Student: A phenylalanine on a helix of the target, a TerB family tellurite resistance protein from the Bacteroidota/Chlorobiota group, meets the second helix of a 66-residue minibinder. What does the site around it favor?

The target sequence is MKINVIDGSNYFKGLLLLIRKDKEITEEEVALMKRIGRKLGFDPEFCDDAVREILDNQYIVDEPPIFSSKELAYRFIKDGIKLAFSDARLHPFEEQWLKHTAEKNGIDPGIFSDELKKVFDRNFSSSRLEIDDISIEF

The starting binder is GKTLKEQIKELYKEVKEALKKSKSSDLLNLFANHLLRTMEEAGDDEEKLKEAKKKMEKLLKAIRAQ

This is the structural model for those sequences.
Amino acid sequence: MKINVIDGSNYFKGLLLLIRKDKEITEEEVALMKRIGRKLGFDPEFCDDAVREILDNQYIVDEPPIFSSKELAYRFIKDGIKLAFSDARLHPFEEQWLKHTAEKNGIDPGIFSDELKKVFDRNFSSSRLEIDDISIEF
Amino acid sequence: GKTLKEQIKELYKEVKEALKKSKSSDLLNLFANHLLRTMEEAGDDEEKLKEAKKKMEKLLKAIRAQ
Repeated sequence: MKINVIDGSNYFKGLLLLIRKDKEITEEEVALMKRIGRKLGFDPEFCDDAVREILDNQYIVDEPPIFSSKELAYRFIKDGIKLAFSDARLHPFEEQWLKHTAEKNGIDPGIFSDELKKVFDRNFSSSRLEIDDISIEF
Repeated sequence: GKTLKEQIKELYKEVKEALKKSKSSDLLNLFANHLLRTMEEAGDDEEKLKEAKKKMEKLLKAIRAQ
């Protein structure tokens, strides 16, 4: 799936904002976010700086991303739920933020609940991220 | 003519204007600022300045392709 640069930047920022809410960010999460940025098409040095800057910078707006399509927003929500369960528990702020983001993008609350149940039931093992099939068209 | 630093600063202004006219993410603003900082840290290193210019041009092209 090829996406525009605005959607791609919102995707990357959105996932960074999500993991920032936990404040207890692991080296594995940092490495994952750098990989996501590079997969989208951002150069490695920027990915390093962006991950650090967004995670530490309280002035970055914490507003839910809005995507140009519901399909992209749905993929974002799936990835967000998988990331939110990475430490074996869903933090309430992460869940609330993802739920609000789904609503802002017109995703039915029932669909959000169904995706949450799927991740919970599958025990977090080895699921492929939606972002693995997404890149920015530069 | 213009120096590489002057060219990069002009590109940066164009990027900021383009981002203002679109519903851009804060991330692209951070990326543009990152590229400008890279230029400042390069000093007189012409190869680093050429690379910063190229990256700013790619960013501007990507935003305009919207």

Tutor: That is target Phe46, part of a hydrophobic surface that includes Phe12 and Phe42, with charged Lys13 and Asp43 nearby. Every structure and outcome here is computed by a prediction model, and no binding has been measured.

Student: The first trial is Leu28→Arg/Ala62→Met. Binder Leu28, in helix 2, rests against target Val5, Ser9 and Phe42, and binder Ala62, in helix 3, against target Val5 and Phe138. What happens?

Tutor: Predicted affinity decreases sharply, and no reliable complex emerges. A buried charge or a crowded methionine could be responsible, but the edits cannot be separated. The start remains the parent sequence, the best design so far, on which each trial builds.

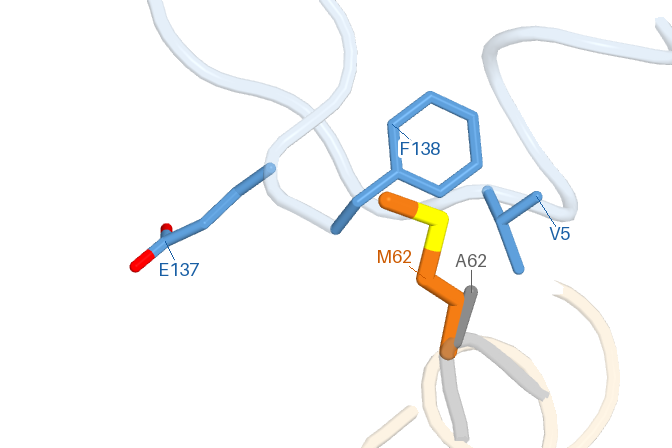
Ala62→Met laid onto the earlier pose near target Val5, Glu137 and Phe138, with the old side chain gray, the new one orange and target residues blue. Each close-up shows one of several predicted models, with close polar atoms joined by dashes; the description keeps to bonds found in a majority of the models.

Student: What about Leu30→Phe, where the helix 2 leucine touches target Glu53, Ile54 and Ile60?

Tutor: It is predicted to be neutral, so leucine stays. The ring still meets both isoleucines, which suggests that either hydrophobic side chain can cover them.

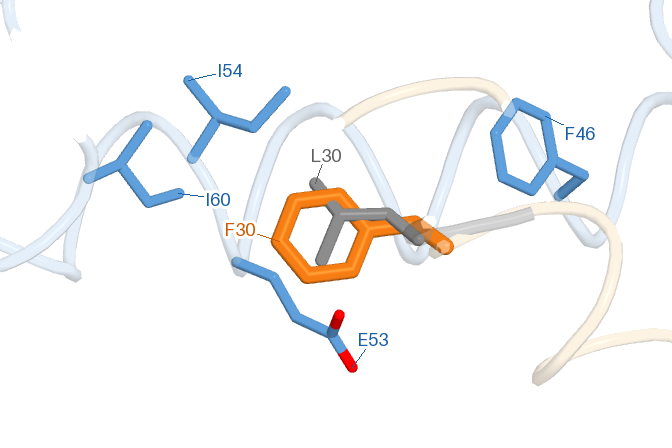
Leu30→Phe beside target Phe46, Glu53, Ile54 and Ile60.

Student: Binder Leu27, also in helix 2, lies against target Ser9, Phe12, Phe42 and Phe46. How does Leu27→Lys fare?

Tutor: It is predicted to bind far more weakly, and the binder cannot be placed with confidence. Lysine probably pays heavily for bringing a charge into aromatic surroundings, close to target Lys13.

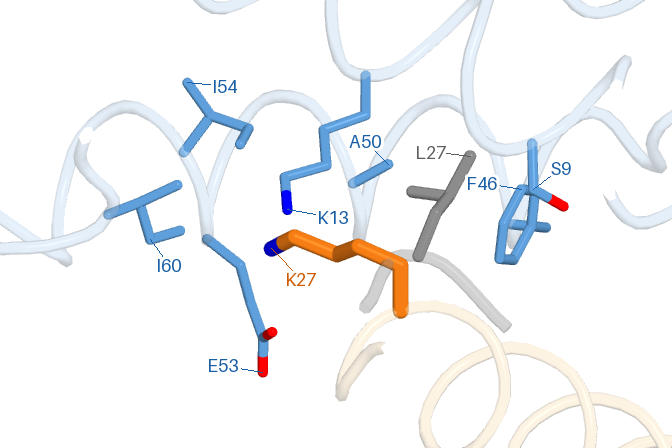
Leu27→Lys among target Ser9, Lys13, Phe46 and Ile54.

Student: And Gln66→Lys, at the binder's tail, where glutamine contacts target Asn4, Val5 and Ile6?

Tutor: Predicted affinity is essentially unchanged. Lysine only grazes target Ile6, so the glutamine's wider contacts seem to contribute little.

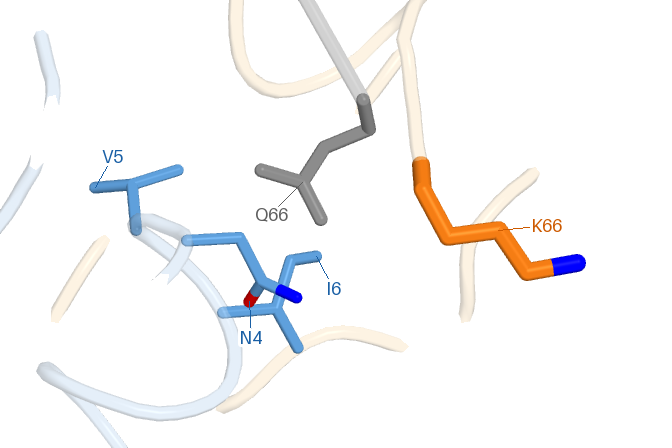
Gln66→Lys near target Asn4, Val5 and Ile6.

Student: Phe31→Trp/Gln66→Met changes that glutamine together with a helix 2 ring that touches target Phe46. What is the result?

Tutor: The pair is predicted to be neutral. Tryptophan reaches target Phe42, Phe46 and Phe138, while methionine meets target Asn4 and Ile6. The broader aromatic contact brings no evident net gain, and neither edit is kept.

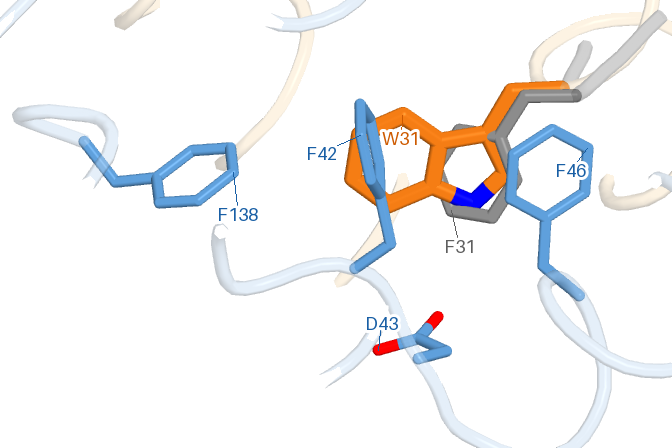
Phe31→Trp with target Phe42, Asp43, Phe46 and Phe138.

Student: What does Leu27→Ser do in place of the leucine among the target's phenylalanines?

Tutor: It is predicted to weaken binding, and leaves the binder's placement uncertain. Serine is small and polar, so it likely leaves that hydrophobic surface poorly covered.

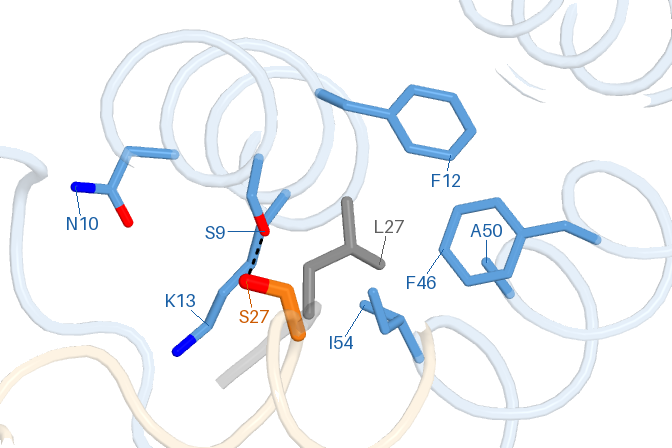
Leu27→Ser among target Ser9, Phe12, Lys13 and Phe46.

Student: How about Gln66→Tyr, at the position beside target Asn4, Val5 and Ile6?

Tutor: It roughly matches the parent sequence in silico. Tyrosine touches only target Ile6, and binder Glu41 comes near the like-charged target Glu45. The chain end appears to tolerate very different side chains.

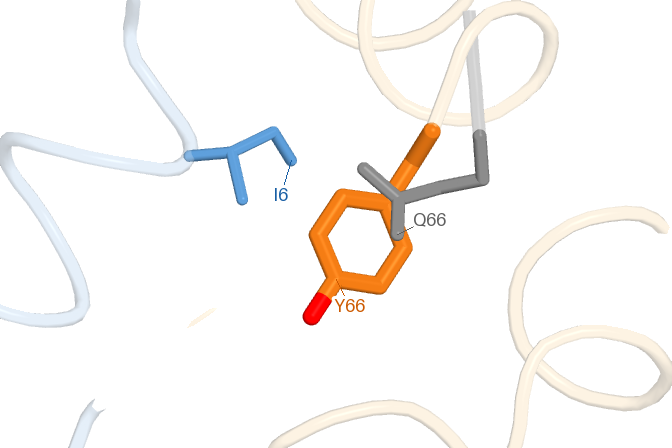
Gln66→Tyr near target Ile6, with the old binder laid onto the new pose.

Student: Leu27→Ala puts a methyl group where leucine meets target Ser9 and the phenylalanines. What follows?

Tutor: Predicted affinity decreases. Alanine merely brushes target Ser9 and Lys13. Binder His34 gains contact with target Glu45, and binder Lys58 hydrogen bonds to the backbone of target Phe138, apparently without compensating. Position 27 seems to need bulk as well as hydrophobicity.

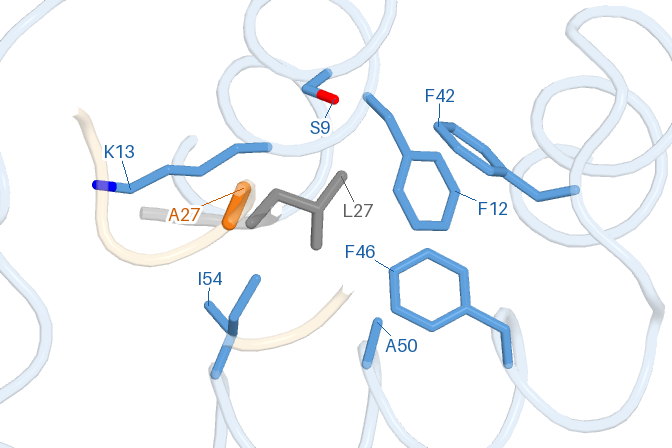
Leu27→Ala with target Ser9, Phe12, Lys13, Phe42 and Phe46.

Student: Binder Ser22, in the loop before helix 2, makes only glancing contact with target Ile6. What about Ser22→Met?

Tutor: Predicted affinity increases greatly, and this becomes the parent sequence. Methionine has no persistent target contact, so its own contacts do not explain the gain. Elsewhere, binder Ser24 now hydrogen bonds to target Lys13, binder Leu27 reaches target Ile54, and binder Lys55 meets target Phe138, while binder Ser25 loses its hydrogen bond to target Ser9. Perhaps the loop settles differently and reseats the binder.

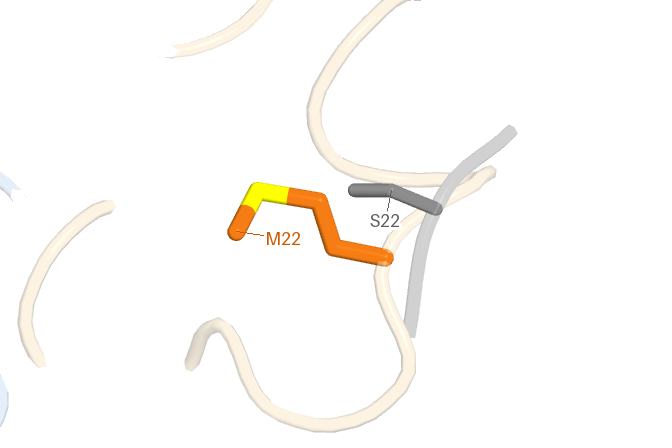
Ser22→Met, with the old binder laid onto the new pose and no target residue close enough to draw.

Student: Ser24→Asn replaces the loop serine now bonded to target Lys13. How does it compare?

Tutor: It is predicted to bind more tightly and is carried forward. Asparagine keeps that hydrogen bond, and binder Asp26 now touches target Val61 and bonds to its backbone. The amide may hold the lysine while positioning the start of helix 2 more favorably.

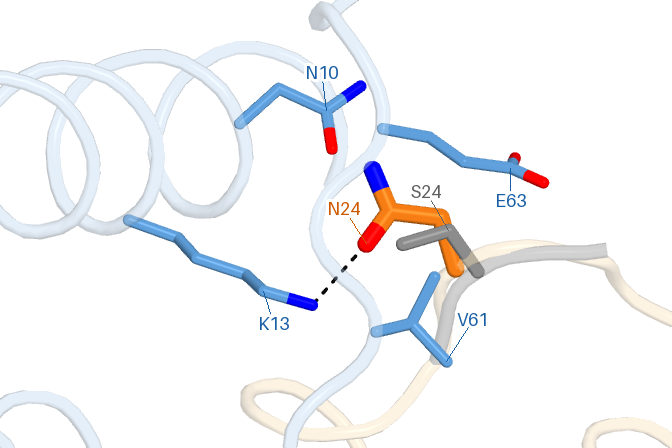
Ser24→Asn near target Asn10, Lys13, Val61 and Glu63.

Student: Binder Leu27 now contacts target Ser9, Phe12, Lys13, Phe46, Ala50 and Ile54, and binder Ala62 touches target Ile6. What does Leu27→Trp/Ala62→Leu give?

Tutor: It underperforms in silico by a wide margin. Tryptophan keeps those neighbors and adds target Phe42, and the new leucine adds target Asn4, but binder Lys55 loses its salt bridge to target Asp43. Either larger side chain might push the binder out of its best fit.

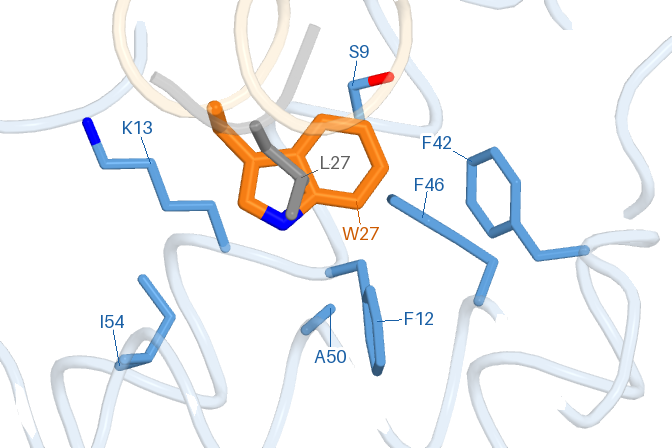
Leu27→Trp among target Phe12, Phe42, Phe46 and Ile54.

Student: And Phe31→Ile/Gln66→Tyr? In this parent sequence the phenylalanine meets target Val5, Phe42, Phe46 and Phe138, and the glutamine meets target Ile6.

Tutor: The pair is predicted to be strongly deleterious. Tyrosine retains target Ile6, but isoleucine holds only target Phe42 and Phe46. Binder Asp26 stops packing against target Val61, and binder Leu27 loses target Ala50 and Ile54. Losing the ring at position 31 is the likelier cause, although the tyrosine was neutral alone only in an earlier parent sequence.

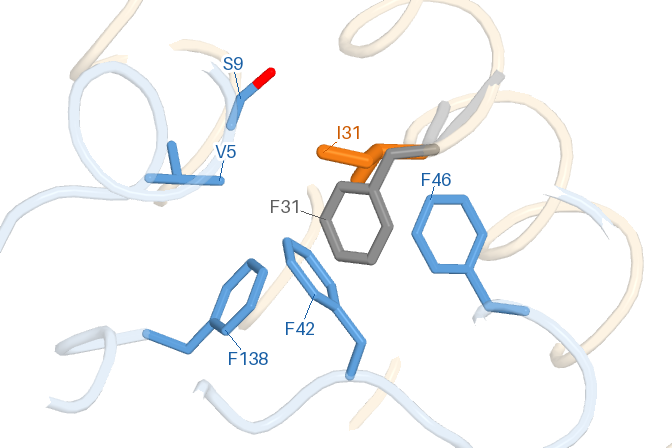
Phe31→Ile with target Val5, Phe42, Phe46 and Phe138.

Student: What happens with Asn24→Ile, at the loop position that hydrogen bonds to target Lys13?

Tutor: The variant is predicted to bind more weakly. Isoleucine leans on target Glu63, but its side chain cannot hydrogen bond, and binder Asp26 loses its hold on target Val61. A polar group, as in serine or asparagine, seems preferred here.

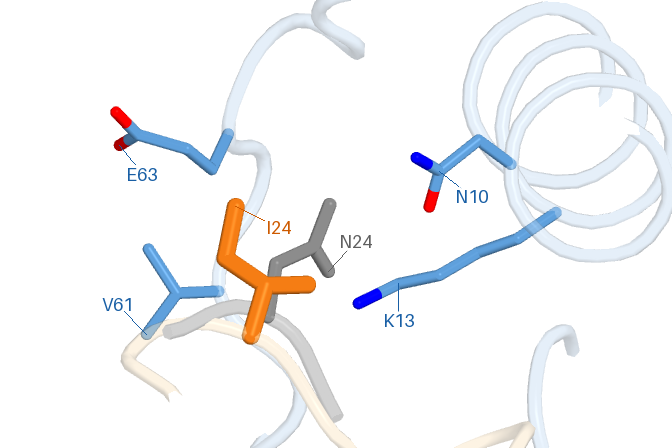
Asn24→Ile near target Asn10, Lys13, Val61 and Glu63.

Student: Binder Leu35, in helix 2, has no lasting contact with the target. What about Leu35→Gln?

Tutor: Predicted affinity hardly moves, and the parent sequence stands. Glutamine skims target Asp43. Binder Leu30 and His34 pick up target Asp49 and Glu45 respectively, while binder Asp26 loses packing against target Val61, changes that may offset each other.

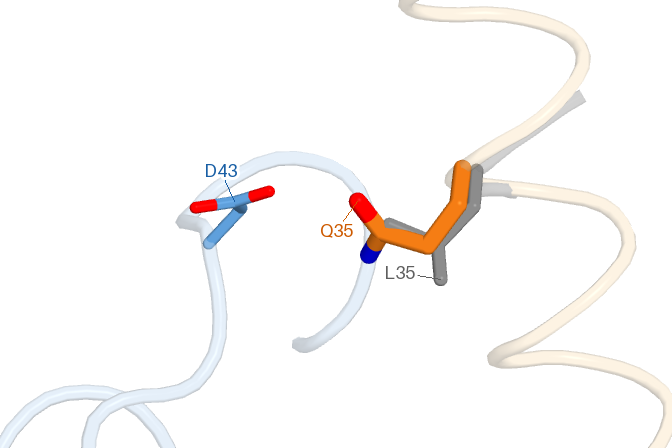
Leu35→Gln beside target Asp43.

Student: Binder Asp26 forms a salt bridge with target Lys13, touches target Ile60 and Val61, and bonds to the latter's backbone. How does Asp26→Trp do?

Tutor: It is predicted to be neutral and is not kept. Tryptophan spreads over target Lys13, Glu53, Ile54 and Ile60, and binder Asn24 now bonds to that lysine through its backbone. New packing plausibly makes up for the lost polar interactions.

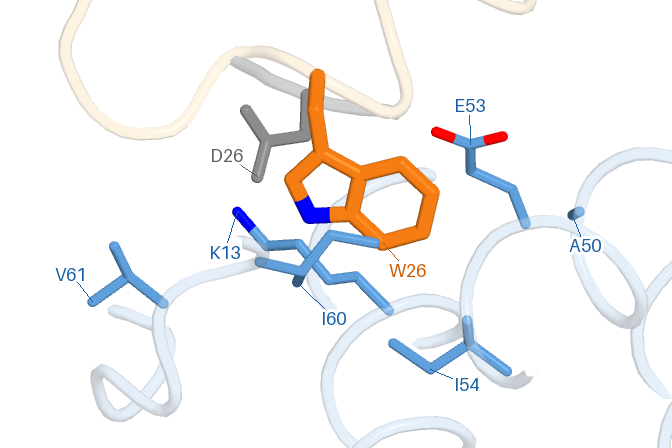
Asp26→Trp with target Lys13, Glu53, Ile54, Ile60 and Val61.

Student: Leu27→Phe/His34→Ser changes the leucine beside target Phe12 and Phe46, plus a helix 2 histidine that bonds to target Asp43 and touches target Phe46. What is predicted?

Tutor: It performs about like the parent sequence in silico. Phenylalanine sits against target Lys13, Leu16, Ala50, Ile54 and Ile60, and serine still touches target Phe46. Binder Lys55 trades its salt bridge for a hydrogen bond to the backbone of target Gly41. The rearranged contacts may be roughly equivalent, and neither edit is retained.

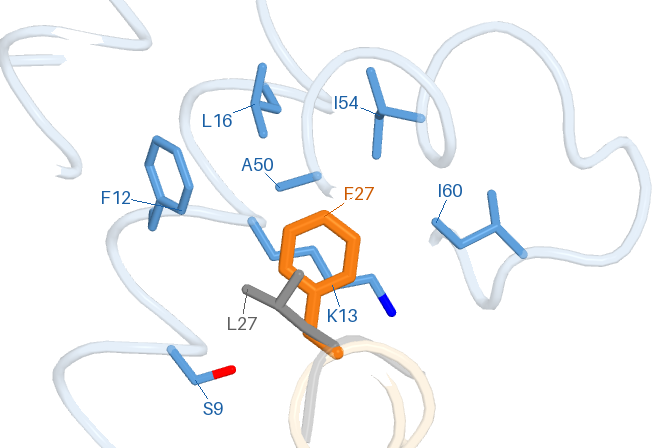
Leu27→Phe among target Lys13, Leu16, Ala50, Ile54 and Ile60.

Student: What about Leu35→Gln/Lys58→Ala? The leucine has no regular target partner, and the helix 3 lysine lies against target Phe138.

Tutor: This pair is predicted to strengthen binding, and both edits enter the parent sequence. Alanine still touches target Phe138, and glutamine grazes target Asp43. Binder Ala62 gains target Asn4, binder His34 gains target Glu45, and binder Leu30 exchanges target Glu53 for Asp49. Since Leu35→Gln alone is neutral in the same background, the gain points to Lys58→Ala, at least alongside the glutamine. A short side chain may let helix 3 sit more snugly.

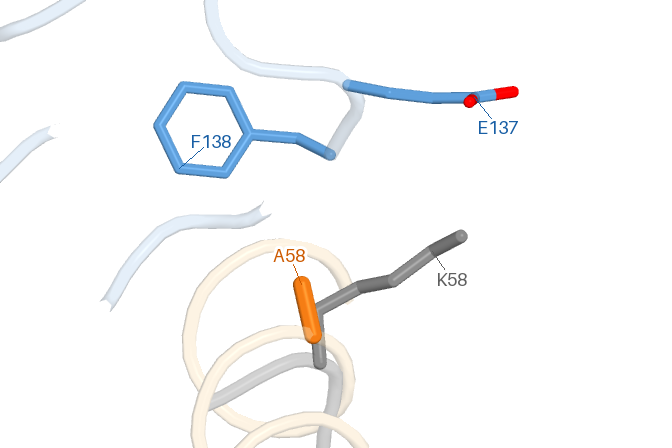
Lys58→Ala beside target Glu137 and Phe138.

Student: How does Leu27→Phe fare alone, with the leucine still contacting target Ser9, Phe12, Lys13, Phe46, Ala50 and Ile54?

Tutor: Predicted affinity stays level, so leucine remains. The ring meets the same residues, with small shifts at binder Leu28 and Leu30. Both side chains appear to fill the space adequately.

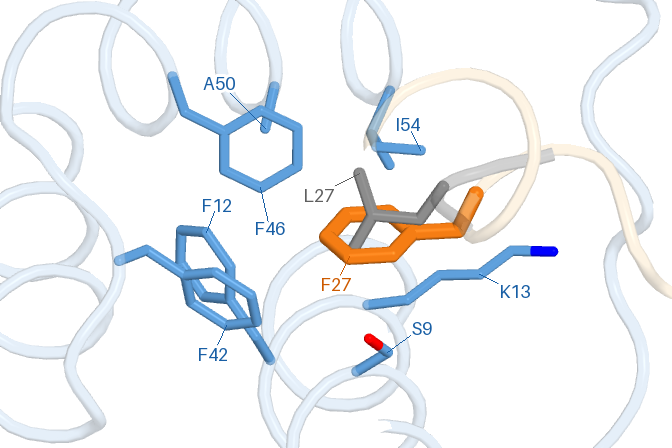
Leu27→Phe with target Ser9, Phe12, Phe42, Phe46 and Ile54.

Student: And Lys54→Arg, where the helix 3 lysine touches target Phe138?

Tutor: The edit is predicted to be neutral and is not adopted. Arginine touches the same ring, probably because both long side chains offer it a similar surface.

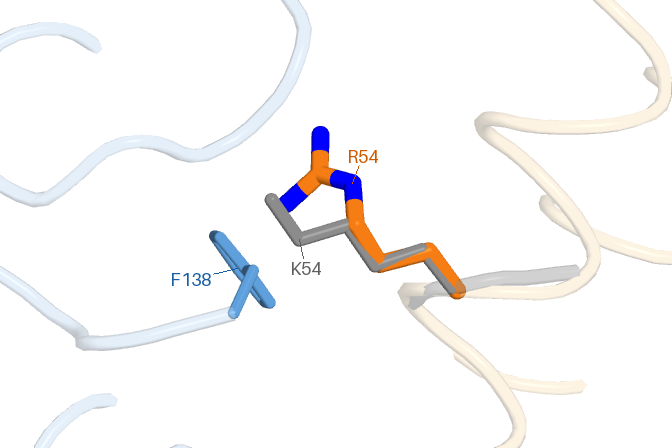
Lys54→Arg beside target Phe138.

Student: Which design ranks highest overall?

Tutor: The one carrying Ser22→Met/Ser24→Asn/Leu35→Gln/Lys58→Ala. It is predicted to bind far more tightly than the start, with a confidently modelled interface.

Its sequence is GKTLKEQIKELYKEVKEALKKMKNSDLLNLFANHQLRTMEEAGDDEEKLKEAKKKMEALLKAIRAQ

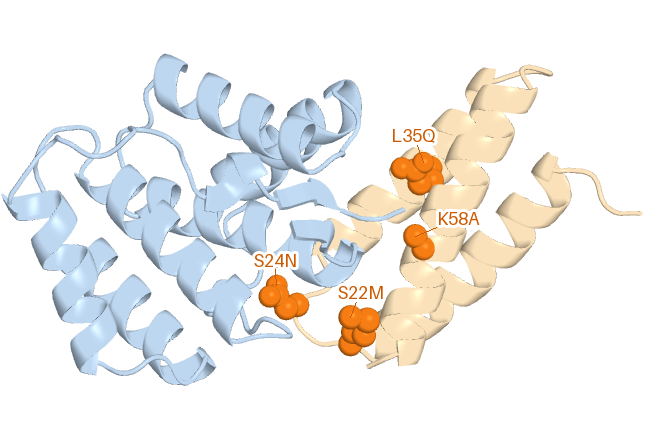
The whole final complex, with the target pale blue, the binder pale orange and the side chains that differ from the start as orange spheres.

Student: So what does this target want from a binder?

Tutor: The predictions favor a hydrophobic face on helix 2, formed by binder positions 27, 28, 30 and 31, over the surface around target Phe46. Position 27 suits leucine or phenylalanine, and so does position 30. Position 31 seems to prefer an aromatic ring, though that evidence comes from paired edits.

At the rim, they favor asparagine at binder position 24, hydrogen bonded to target Lys13, and alanine at position 58 against target Phe138, in company with binder Gln35. Methionine at binder position 22 gives a large predicted gain, apparently indirectly. Binder Asp26, Arg37 and Lys55 form salt bridges with target Lys13, Asp49 and Asp43 respectively, although tryptophan does about as well at position 26. Position 66 is permissive.

The predictions argue against lysine, serine or alanine at binder position 27 and isoleucine at position 24. They also suggest caution with arginine at 28, tryptophan at 27 and larger residues at 62, each seen only in pairs with much lower predicted affinity.